# Antibody mutations at the surface of a bacterial NIPSNAP domain-containing protein

The target is a bacterial NIPSNAP domain-containing protein.

Target sequence: MIIFQRTASIAPGKAGPALAFAHEIAKTFKAMTSLDLTVMMPVGGNPNRVAWRASYKDLAQMDEMTMKMMSDKNYMSQVASAADLFIPGSVNDEIWRTV

Starting antibody Fv: VH: QVQLVQSGAEVKKPGASVKVSCKAFGYELFILPIHWVRQAPGQGLEWVGWIRTVSGKTNYAQKFQGRVTMTRDTSISTAYMELSRLRSDDTAVYYCARQNFFGMAFDIWGQGTMVTVSS VL: DIQMTQSPSSVSASVGDRVTIACRASESISLYLNWYQQRPGKAPQLLIYAAAWLQSGVPSRFSGSGSGTDFTLTINSLQPEDFATYYCQQNAGLPWTFGGGTKLEIK

Modelled complex:
């Protein structure tokens, strides 16, 4: 199984809008892929972060779903218009394999 | 730590072919698309095409269709671009670049390979 | 093909200045616009993706804005290391195309 996780730091005063955006992305992802994108907040550490997590059967499914999302102008518009909700340069993506 | 390292400079005559390699180093699963971009001396950047490293599917700019072939060997984390029927206006630095995970832009670039086509 | 027009073609500015570079697409590209920095003799480096998202490791003095056809790269508090050529690039339609570049010279 392949796990994708994206983390971003929330800009000062943007917690509400950032969480709303995170849930809208999860809704769009589900509608387009039929897969779940889990929105997460930290229990400990820096509190001003949000994360998204998806599970894929394999790398081929992740590649296919990623290309599908990126080709959708509505999804891309949602992502791009949210840049000011997050600290510049704070996006970190990780890809894991379960063992 | 992730690097793309390209093969060395090439000098070719018109009508020949060139094959440039692009090897990924570091802890890289070689799962992100590789693009090829060229820059003629003193000129801007021109997109040649891309290869999806997972599937091997390609897309080429129409200008290069029929003259360019992009391949990859996943066992050695290496992408290739072959350009045939070379002409003097193909003289350029050829870059490989990795598409970032969300597929929008080129976040890691190779050092470039100078291809000179002269009679 | 979608043509990308950058202006100005060159700009001279002093350390500490605010510099703005414009990029215009020949048709709407939504937010599918990226910015790159290229120092002499080096490969390009990603600065901004999706019109406004700063790449990890890029100084916060760089920012992007715009949508549709008109886009802007802004450098706040120009530093000596910002001497380079800047390119915009669209990824809304194939073939993916670059602007002609803007050369930034430090006074």
């Amino acid at each position: 199984m392949i796990i994708f996780q994206r983390t971003a730091s929330i800009a000062p005063g943007k917690a509400g809008p950032a969480l709303a955006f995170a849930h809208e992305i999860a809704k769009t992802f589900k509608a387009m892929t039929s897969l779940d994108l889990t929105v997460m907040m930290p229990v400990g550490g820096n509190p001003n972060r949000v994360a998204w997590r998806a599970s894929y059967k394999d790398l081929a499914q992740m590649d296919e779903m990623t290309m599908k999302m990126m080709s959708d102008k509505n999804y891309m518009s949602q992502v791009a218009s949210a840049a000011d909700l997050f600290i510049p340069g704070s996006v970190n993506d990780e890809i894991w394999r379960t063992v | 730590q992730v690097q793309l390292v390209q093969s060395g400079a090439e000098v070719k005559k018109p009508g020949a072919s060139v094959k440039v390699s692009c090897k990924a180093f570091g802890y890289e699963l070689f799962i992100l698309p590789i693009h090829w971009v060229r820059q003629a001396p003193g000129q801007g950047l021109e997109w040649v095409g891309w290869i999806r490293t997972v599937s091997g599917k390609t897309n080429y700019a129409q200008k290069f269709q029929g003259r360019v072939t992009m391949t990859r060997d996943t066992s050695i984390s290496t992408a290739y671009m072959e350009l045939s029927r070379l002409r003097s206006d193909d003289t350029a630095v050829y870059y490989c670049a990795r598409q970032n995970f969300f597929g929008m832009a080129f976040d890691i670039w190779g050092q470039g390979t100078m291809v000179t086509v002269s009679s | 093909d979608i043509q990308m027009t950058q202006s100005p073609s060159s700009v001279s500015a002093s350390v500490g200045d605010r510099v703005t570079i414009a990029c215009r697409a020949s048709e709407s590209i939504s937010l599918y616009l990226n910015w790159y920095q290229q120092r002499p003799g080096k490969a390009p480096q990603l600065l901004i993706y999706a019109a406004a998202w700063l790449q990890s490791g890029v100084p916060s003095r760089f920012s992007g804005s715009g949508s549709g056809t008109d886009f802007t790269l802004t450098i706040n508090s120009l530093q000596p290391e910002d001497f380079a050529t800047y390119y915009c690039q669209q990824n809304a339609g194939l073939p993916w195309t670059f602007g002609g570049g803007t050369k930034l010279e430090i006074k």

Every structure and binding outcome here is computed, not measured.

## The heavy-chain CDR3 and the light-chain loops

Round 1. Do heavy-chain Phe101Leu + Met104Phe and light-chain Leu31Ala (numbered sequentially along each chain) make predicted binding less effective? Phe101 rests on target Phe4, Met62 and Ile95, Met104 grazes target Met70, and Leu31 meets target Ser77 and Ala80.

Result: No, it is predicted to be far more effective, and this becomes the running best. Leu101 keeps target Phe4 and Ile95, Phe104 covers target Thr66, Met67 and Met70, and Ala31 makes only faint contact. Fuller helix packing or reduced crowding may help, but no mutation is tested alone.

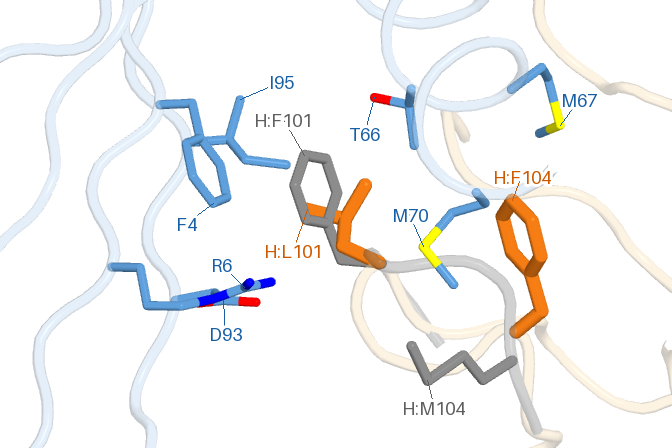
Heavy-chain Phe101Leu + Met104Phe, old side chains gray and new orange, with target Phe4, Met67, Met70 and Ile95 in blue. These views use one predicted model apiece and draw its polar contacts as dashes; only those that persist from model to model count as bonds in the text.

Round 2. Do heavy-chain Ile31Val + Phe104Leu and light-chain Tyr49Leu + Trp53Tyr raise predicted binding? Ile31 touches target Leu59 and Ile95, Phe104 covers the Met67 helix, and Tyr49 skims target Val91. Trp53 hydrogen-bonds to the target's Val79 backbone and nestles among Val79, Ala82, Ala83, Phe86 and Val91.

Result: They don't; they lower it in the model. Tyr53 bonds to the target backbone but loses Ala82 and Phe86, while Val31 loses target Ile95, Leu104 loses target Thr66, and Leu49 has no lasting contact. Hydrogen bonding may not repay the lost nonpolar packing.

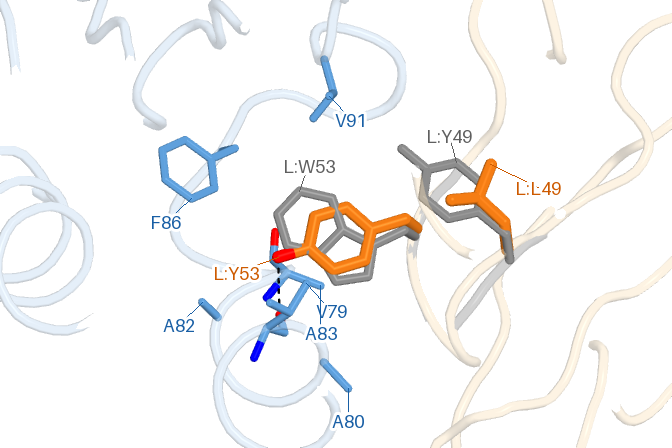
Light-chain Tyr49Leu + Trp53Tyr with target Val79, Ala83, Phe86 and Val91.

Round 3. With heavy-chain Val54Ile + Leu101Pro + Gly103Val, does the modelled binder become less sticky? Val54 lies on target Leu59, Ala60 and Asp63, Leu101 on target Phe4 and Ile95, and Gly103 brushes target Met70 and Met76.

Result: Yes, it is predicted to be far less sticky. Ile54 keeps the same partners and Val103 meets target Met76, but Pro101 leaves target Phe4 and Ile95. Adding proline and removing glycine both restrict the backbone, possibly distorting the loop.

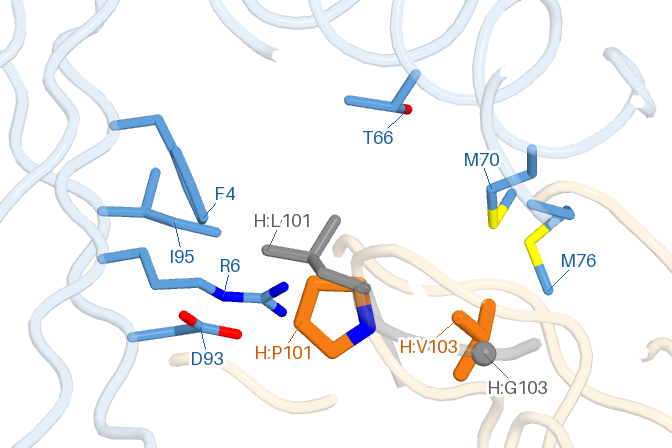
Heavy-chain Leu101Pro + Gly103Val with target Phe4, Met76 and Ile95.

Round 4. Do heavy-chain Phe104Asn and light-chain Ala52Arg + Trp53Leu + Leu54Asn make predicted binding less effective? Phe104 covers the target's Met67 helix, Ala52 grazes target Ala83, Trp53 fills the Val79 patch, and Leu54 engages target Pro88 and Gly89.

Result: Yes, far less effective, as computed. Arg52 gains a bond to the target's Ala80 backbone, but Asn104 keeps only target Met70, Leu53 only target Val79 and Ala83, and Asn54 only target Pro88. Lost hydrophobic cover and backbone bonds probably outweigh the gain.

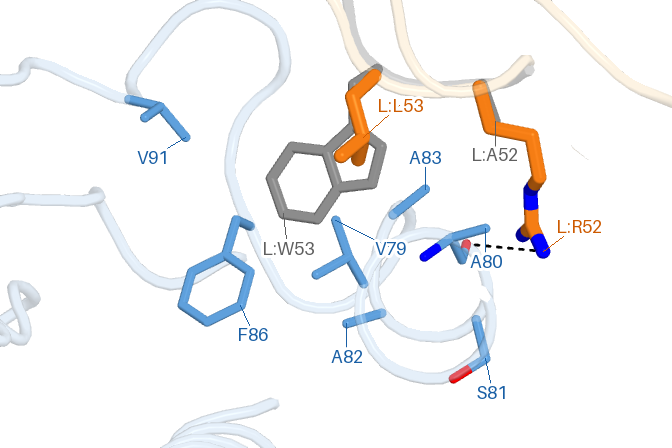
Light-chain Ala52Arg + Trp53Leu with target Val79, Ala80 and Phe86.

## The heavy-chain CDR2 and its neighbours

Round 5. Do heavy-chain Arg52Pro and light-chain Ala50Arg raise predicted binding? Arg52 forms salt bridges with target Asp63 and Glu64, and Ala50 skims target Met76 and Ala80.

Result: They don't; predicted binding falls sharply. The antibody cannot be placed reliably, so its new contacts are unknown. Lost charge pairing is one plausible cause, and crowding by the new arginine another.

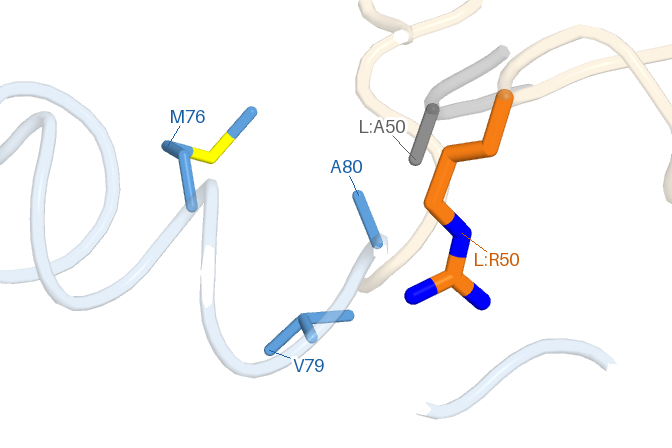
Light-chain Ala50Arg with target Met76, Val79 and Ala80.

Round 6. With heavy-chain Trp50Ile + Val54Lys + Gln99Trp + Leu101Ile, is the binder expected to be less sticky? Trp50 leans on target Met67, which Gln99 grazes. Val54 covers the target helix around Ala60, and Leu101 touches target Phe4 and Ile95.

Result: Yes, less sticky in the model. Ile50, Lys54 and Trp99 make no lasting contact, Ile101 keeps only target Ile95, and heavy-chain Ile31 loses that residue. Thinner nonpolar packing is the likely cost.

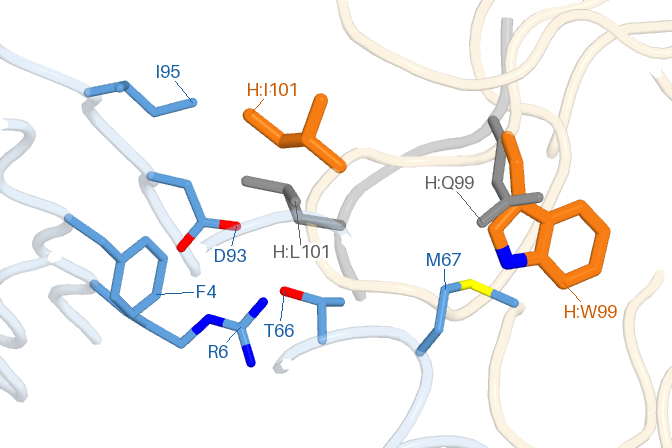
Heavy-chain Gln99Trp + Leu101Ile with target Phe4, Met67 and Ile95.

Round 7. Do heavy-chain Leu101Ile + Phe104Ile and light-chain Ser56Asp make predicted binding less effective? Leu101 sits on target Phe4 and Ile95, Phe104 on the target's Met67 helix, and Ser56 brushes target Gly89 and Val91.

Result: Yes, it is computed to be far less effective. Ile101 adds target Asp93, Ile104 trades target Thr66 and Met67 for Met76, and Asp56 just reaches target Gly89. These contacts do not explain so large a drop.

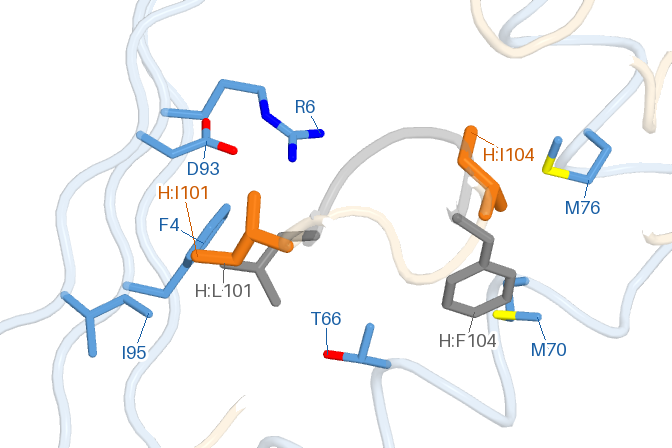
Heavy-chain Leu101Ile + Phe104Ile with target Phe4, Met70, Met76 and Asp93.

Round 8. Do heavy-chain Ile31Tyr + Arg52His and light-chain Ala52Ile raise predicted binding? Ile31 touches target Leu59 and Ile95, Arg52 pairs with target Asp63 and Glu64, and Ala52 grazes target Ala83.

Result: They don't; they greatly lower it in the model, and no trustworthy arrangement of the complex emerges. As in round 5, heavy-chain Arg52 is gone, and the shorter, mostly neutral histidine may be unable to replace its salt bridges.

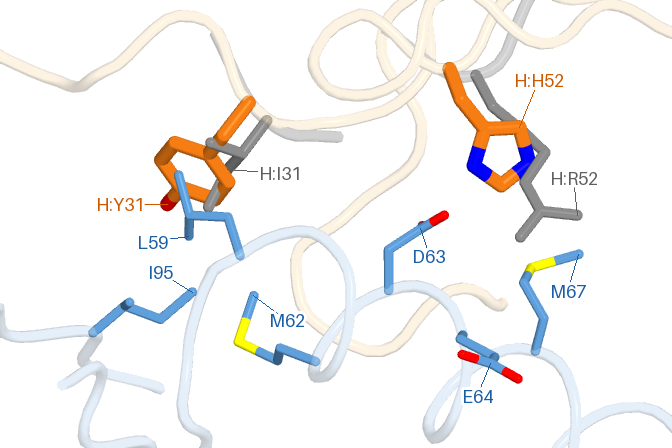
Heavy-chain Ile31Tyr + Arg52His with target Leu59, Asp63 and Glu64.

## The target's strands and the surrounding patches

Round 9. With heavy-chain Phe30Leu + Leu101Phe + Phe104Leu, does the modelled binder become less sticky? Phe30 has no regular partner, Leu101 touches target Phe4 and Ile95, and Phe104 covers the target's Met67 helix.

Result: No, it is predicted to be about equally sticky, and the running best stands. Leu30 stays unengaged, Phe101 adds target Asp93, and Leu104 shifts to target Met76. Gains and losses may cancel.

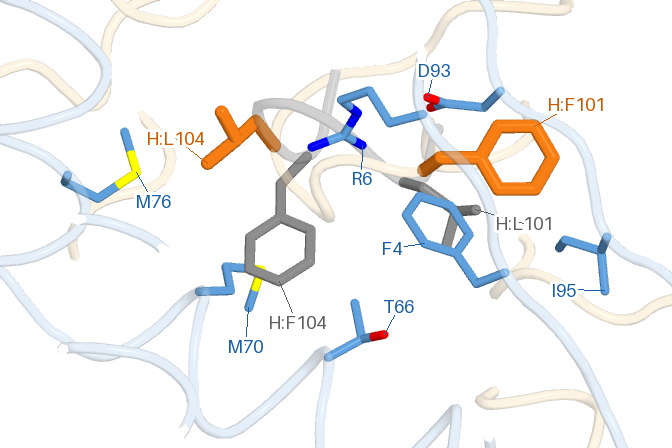
Heavy-chain Leu101Phe + Phe104Leu with target Phe4, Met76 and Asp93.

Round 10. Does heavy-chain Phe102Gln + Phe104Met make predicted binding less effective? Phe102 lies against target Arg6 and Val79, and Phe104 against target Thr66, Met67 and Met70.

Result: No, it is predicted to be more effective, and both mutations join the running best. Gln102 hydrogen-bonds to target Asp93, while Met104 retains target Met67 and Met70. An amide probably suits this charged spot better than a ring.

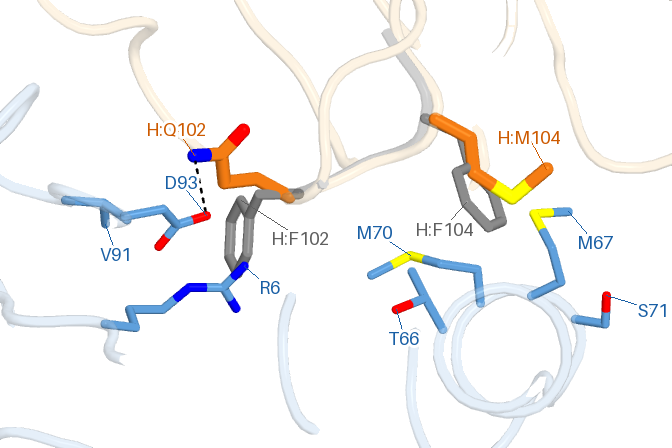
Heavy-chain Phe102Gln + Phe104Met with target Arg6, Met67, Met70 and Asp93.

Round 11. Do heavy-chain Leu101Asn and light-chain Ala51Val raise predicted binding? Leu101 rests on target Phe4 and Ile95, while Ala51 has no lasting contact.

Result: They don't; predicted binding is about flat, and neither is kept. Asn101 trades its packing for a backbone hydrogen bond to target Arg6, Val51 meets target Ala80, and light-chain Ser30 bonds to target Ser77. The exchange appears roughly even.

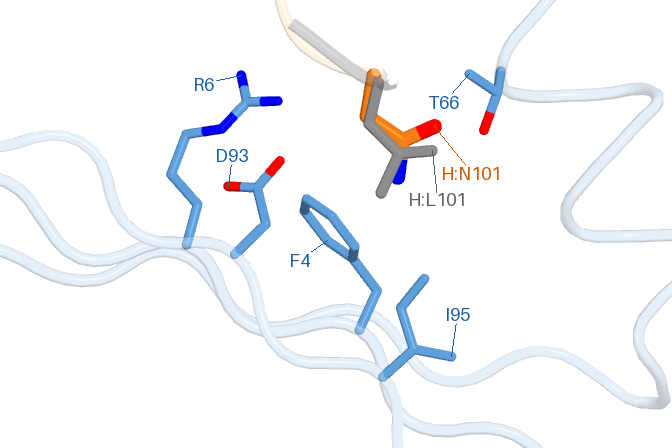
Heavy-chain Leu101Asn with target Phe4, Arg6 and Ile95.

Round 12. With heavy-chain Leu29Tyr and light-chain Trp53Ile + Ser56Leu, is the binder expected to be less sticky? Leu29 grazes target Arg97, Trp53 fills the target's Val79 patch, and Ser56 brushes target Gly89 and Val91.

Result: Yes, far less sticky, as modelled. Ile53 holds only target Val79 and Ala83, Tyr29 and Leu56 add no contacts, and heavy-chain Leu101 slips from target Phe4 to Asp93. Isoleucine lacks tryptophan's broad ring and hydrogen-bond donor, which likely matters.

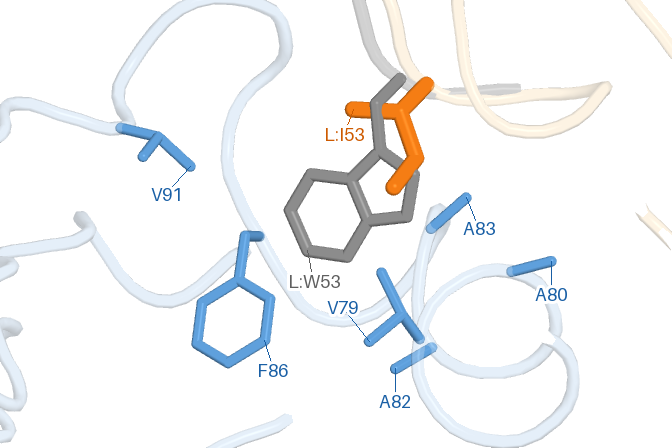
Light-chain Trp53Ile with target Val79, Ala83 and Phe86.

Round 13. Does heavy-chain Gln99Met + Leu101Asn + Gln102Leu make predicted binding less effective? Gln99 skims target Met67, Leu101 touches target Phe4 and Ile95, and Gln102 bonds to target Asp93.

Result: Yes, the prediction is far less effective binding. Asn101 takes over bonding to target Asp93, Leu102 moves onto target Arg6, and Met99 grazes target Met70. Heavy-chain Met104 abandons target Met67 and Met70 for Met76, suggesting an unfavorable rearrangement across the loop.

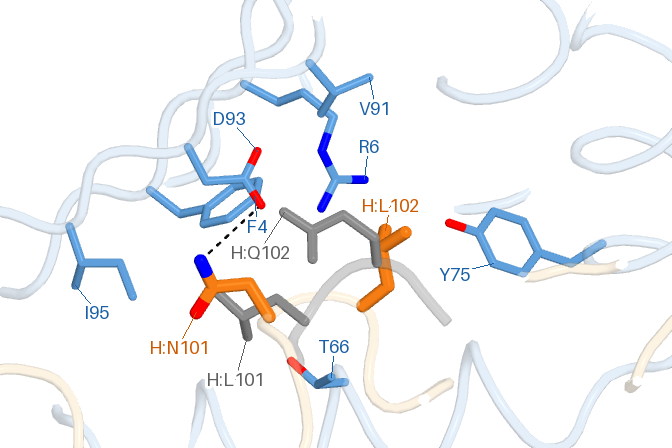
Heavy-chain Leu101Asn + Gln102Leu with target Arg6, Asp93 and Ile95.

## The heavy-chain CDR1 and the target's strands

Round 14. Do heavy-chain Ile31Thr + Gln102Tyr and light-chain Leu54Arg raise predicted binding? Ile31 touches target Leu59 and Ile95, Gln102 bonds to target Asp93, and Leu54 lies on target Pro88 and Gly89.

Result: They don't; computed binding drops steeply. Tyr102 spreads over target Arg6, Val91 and Asp93 without the hydrogen bond, and Arg54 keeps only target Pro88. Heavy-chain Thr31 and Leu101 both leave target Ile95. These losses probably outweigh gains such as Leu101's backbone bond to target Arg6.

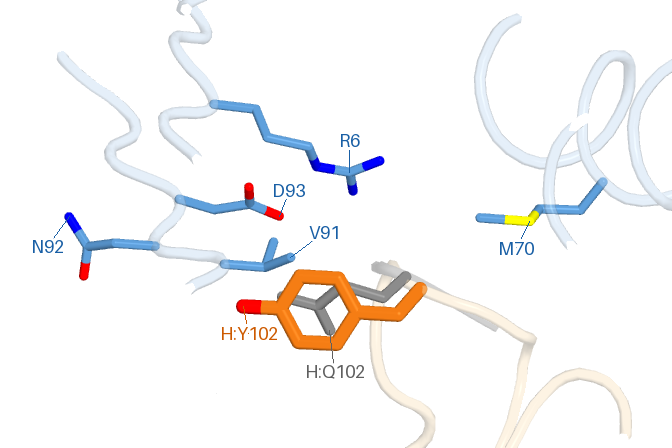
Heavy-chain Gln102Tyr with target Arg6, Val91 and Asp93.

Round 15. With heavy-chain Phe30Arg + Ile31Val + Leu32Tyr + Leu101Asn, does the modelled binder become less sticky? Phe30 and Leu32 lack regular partners, Ile31 touches target Leu59 and Ile95, and Leu101 touches target Phe4 and Ile95.

Result: No, it is predicted to be stickier and becomes the running best. Arg30 and Val31 rest on target Leu59, Tyr32 covers target Ile95, and Asn101 makes a backbone bond to target Arg6. Arg30 sits near the like-charged target Arg97, but heavy-chain Glu28 gains a salt bridge there. Heavy-chain Gln102 also reaches target Val91. Tyr32 plausibly replaces the packing that positions 31 and 101 surrender.

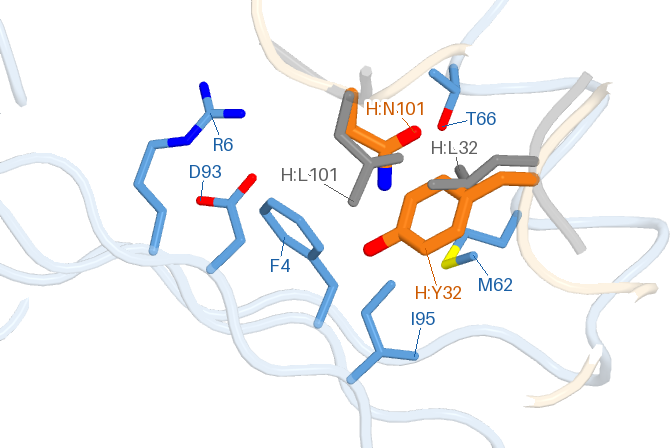
Heavy-chain Leu32Tyr + Leu101Asn with target Phe4, Arg6 and Ile95.

## The whole interface

The overall best design combines rounds 1, 10 and 15, and is predicted to bind far better than the start, with a confidently modelled interface.

Final sequence: VH: QVQLVQSGAEVKKPGASVKVSCKAFGYELRVYPIHWVRQAPGQGLEWVGWIRTVSGKTNYAQKFQGRVTMTRDTSISTAYMELSRLRSDDTAVYYCARQNNQGMAFDIWGQGTMVTVSS VL: DIQMTQSPSSVSASVGDRVTIACRASESISAYLNWYQQRPGKAPQLLIYAAAWLQSGVPSRFSGSGSGTDFTLTINSLQPEDFATYYCQQNAGLPWTFGGGTKLEIK

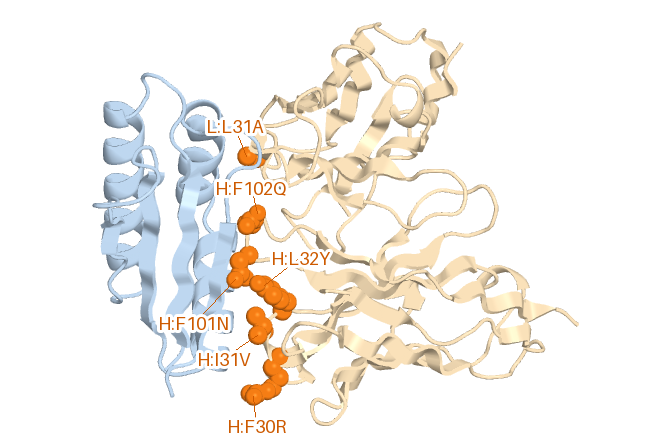
The final complex, target pale blue and binder pale orange, with side chains that differ from the start as orange spheres.

Because mutations come in groups, preferences at single positions are inferences. On the light chain, the predictions favor Trp53 for the target's hydrophobic Val79 patch, Leu54 against target Pro88 and Gly89, and a small residue at 31. Light-chain Tyr32, never varied, bonds to the target backbone from Met70 to Asp72.

On the heavy chain, they favor positive Arg52 opposite target Asp63 and a hydrogen-bonding Gln102 at target Asp93. They also favor nonpolar cover from Val31 and Val54 on target Leu59, Tyr32 on target Ile95, Trp50 on target Met67, and methionine or phenylalanine at 104 on target Met70. Position 101 accepts leucine, phenylalanine or asparagine, depending on its neighbours.

The predictions disfavor designs that shrink light-chain Trp53, remove heavy-chain Arg52, stiffen the heavy-chain CDR3 with proline, or swap its Gln102 for a hydrophobic or aromatic side chain.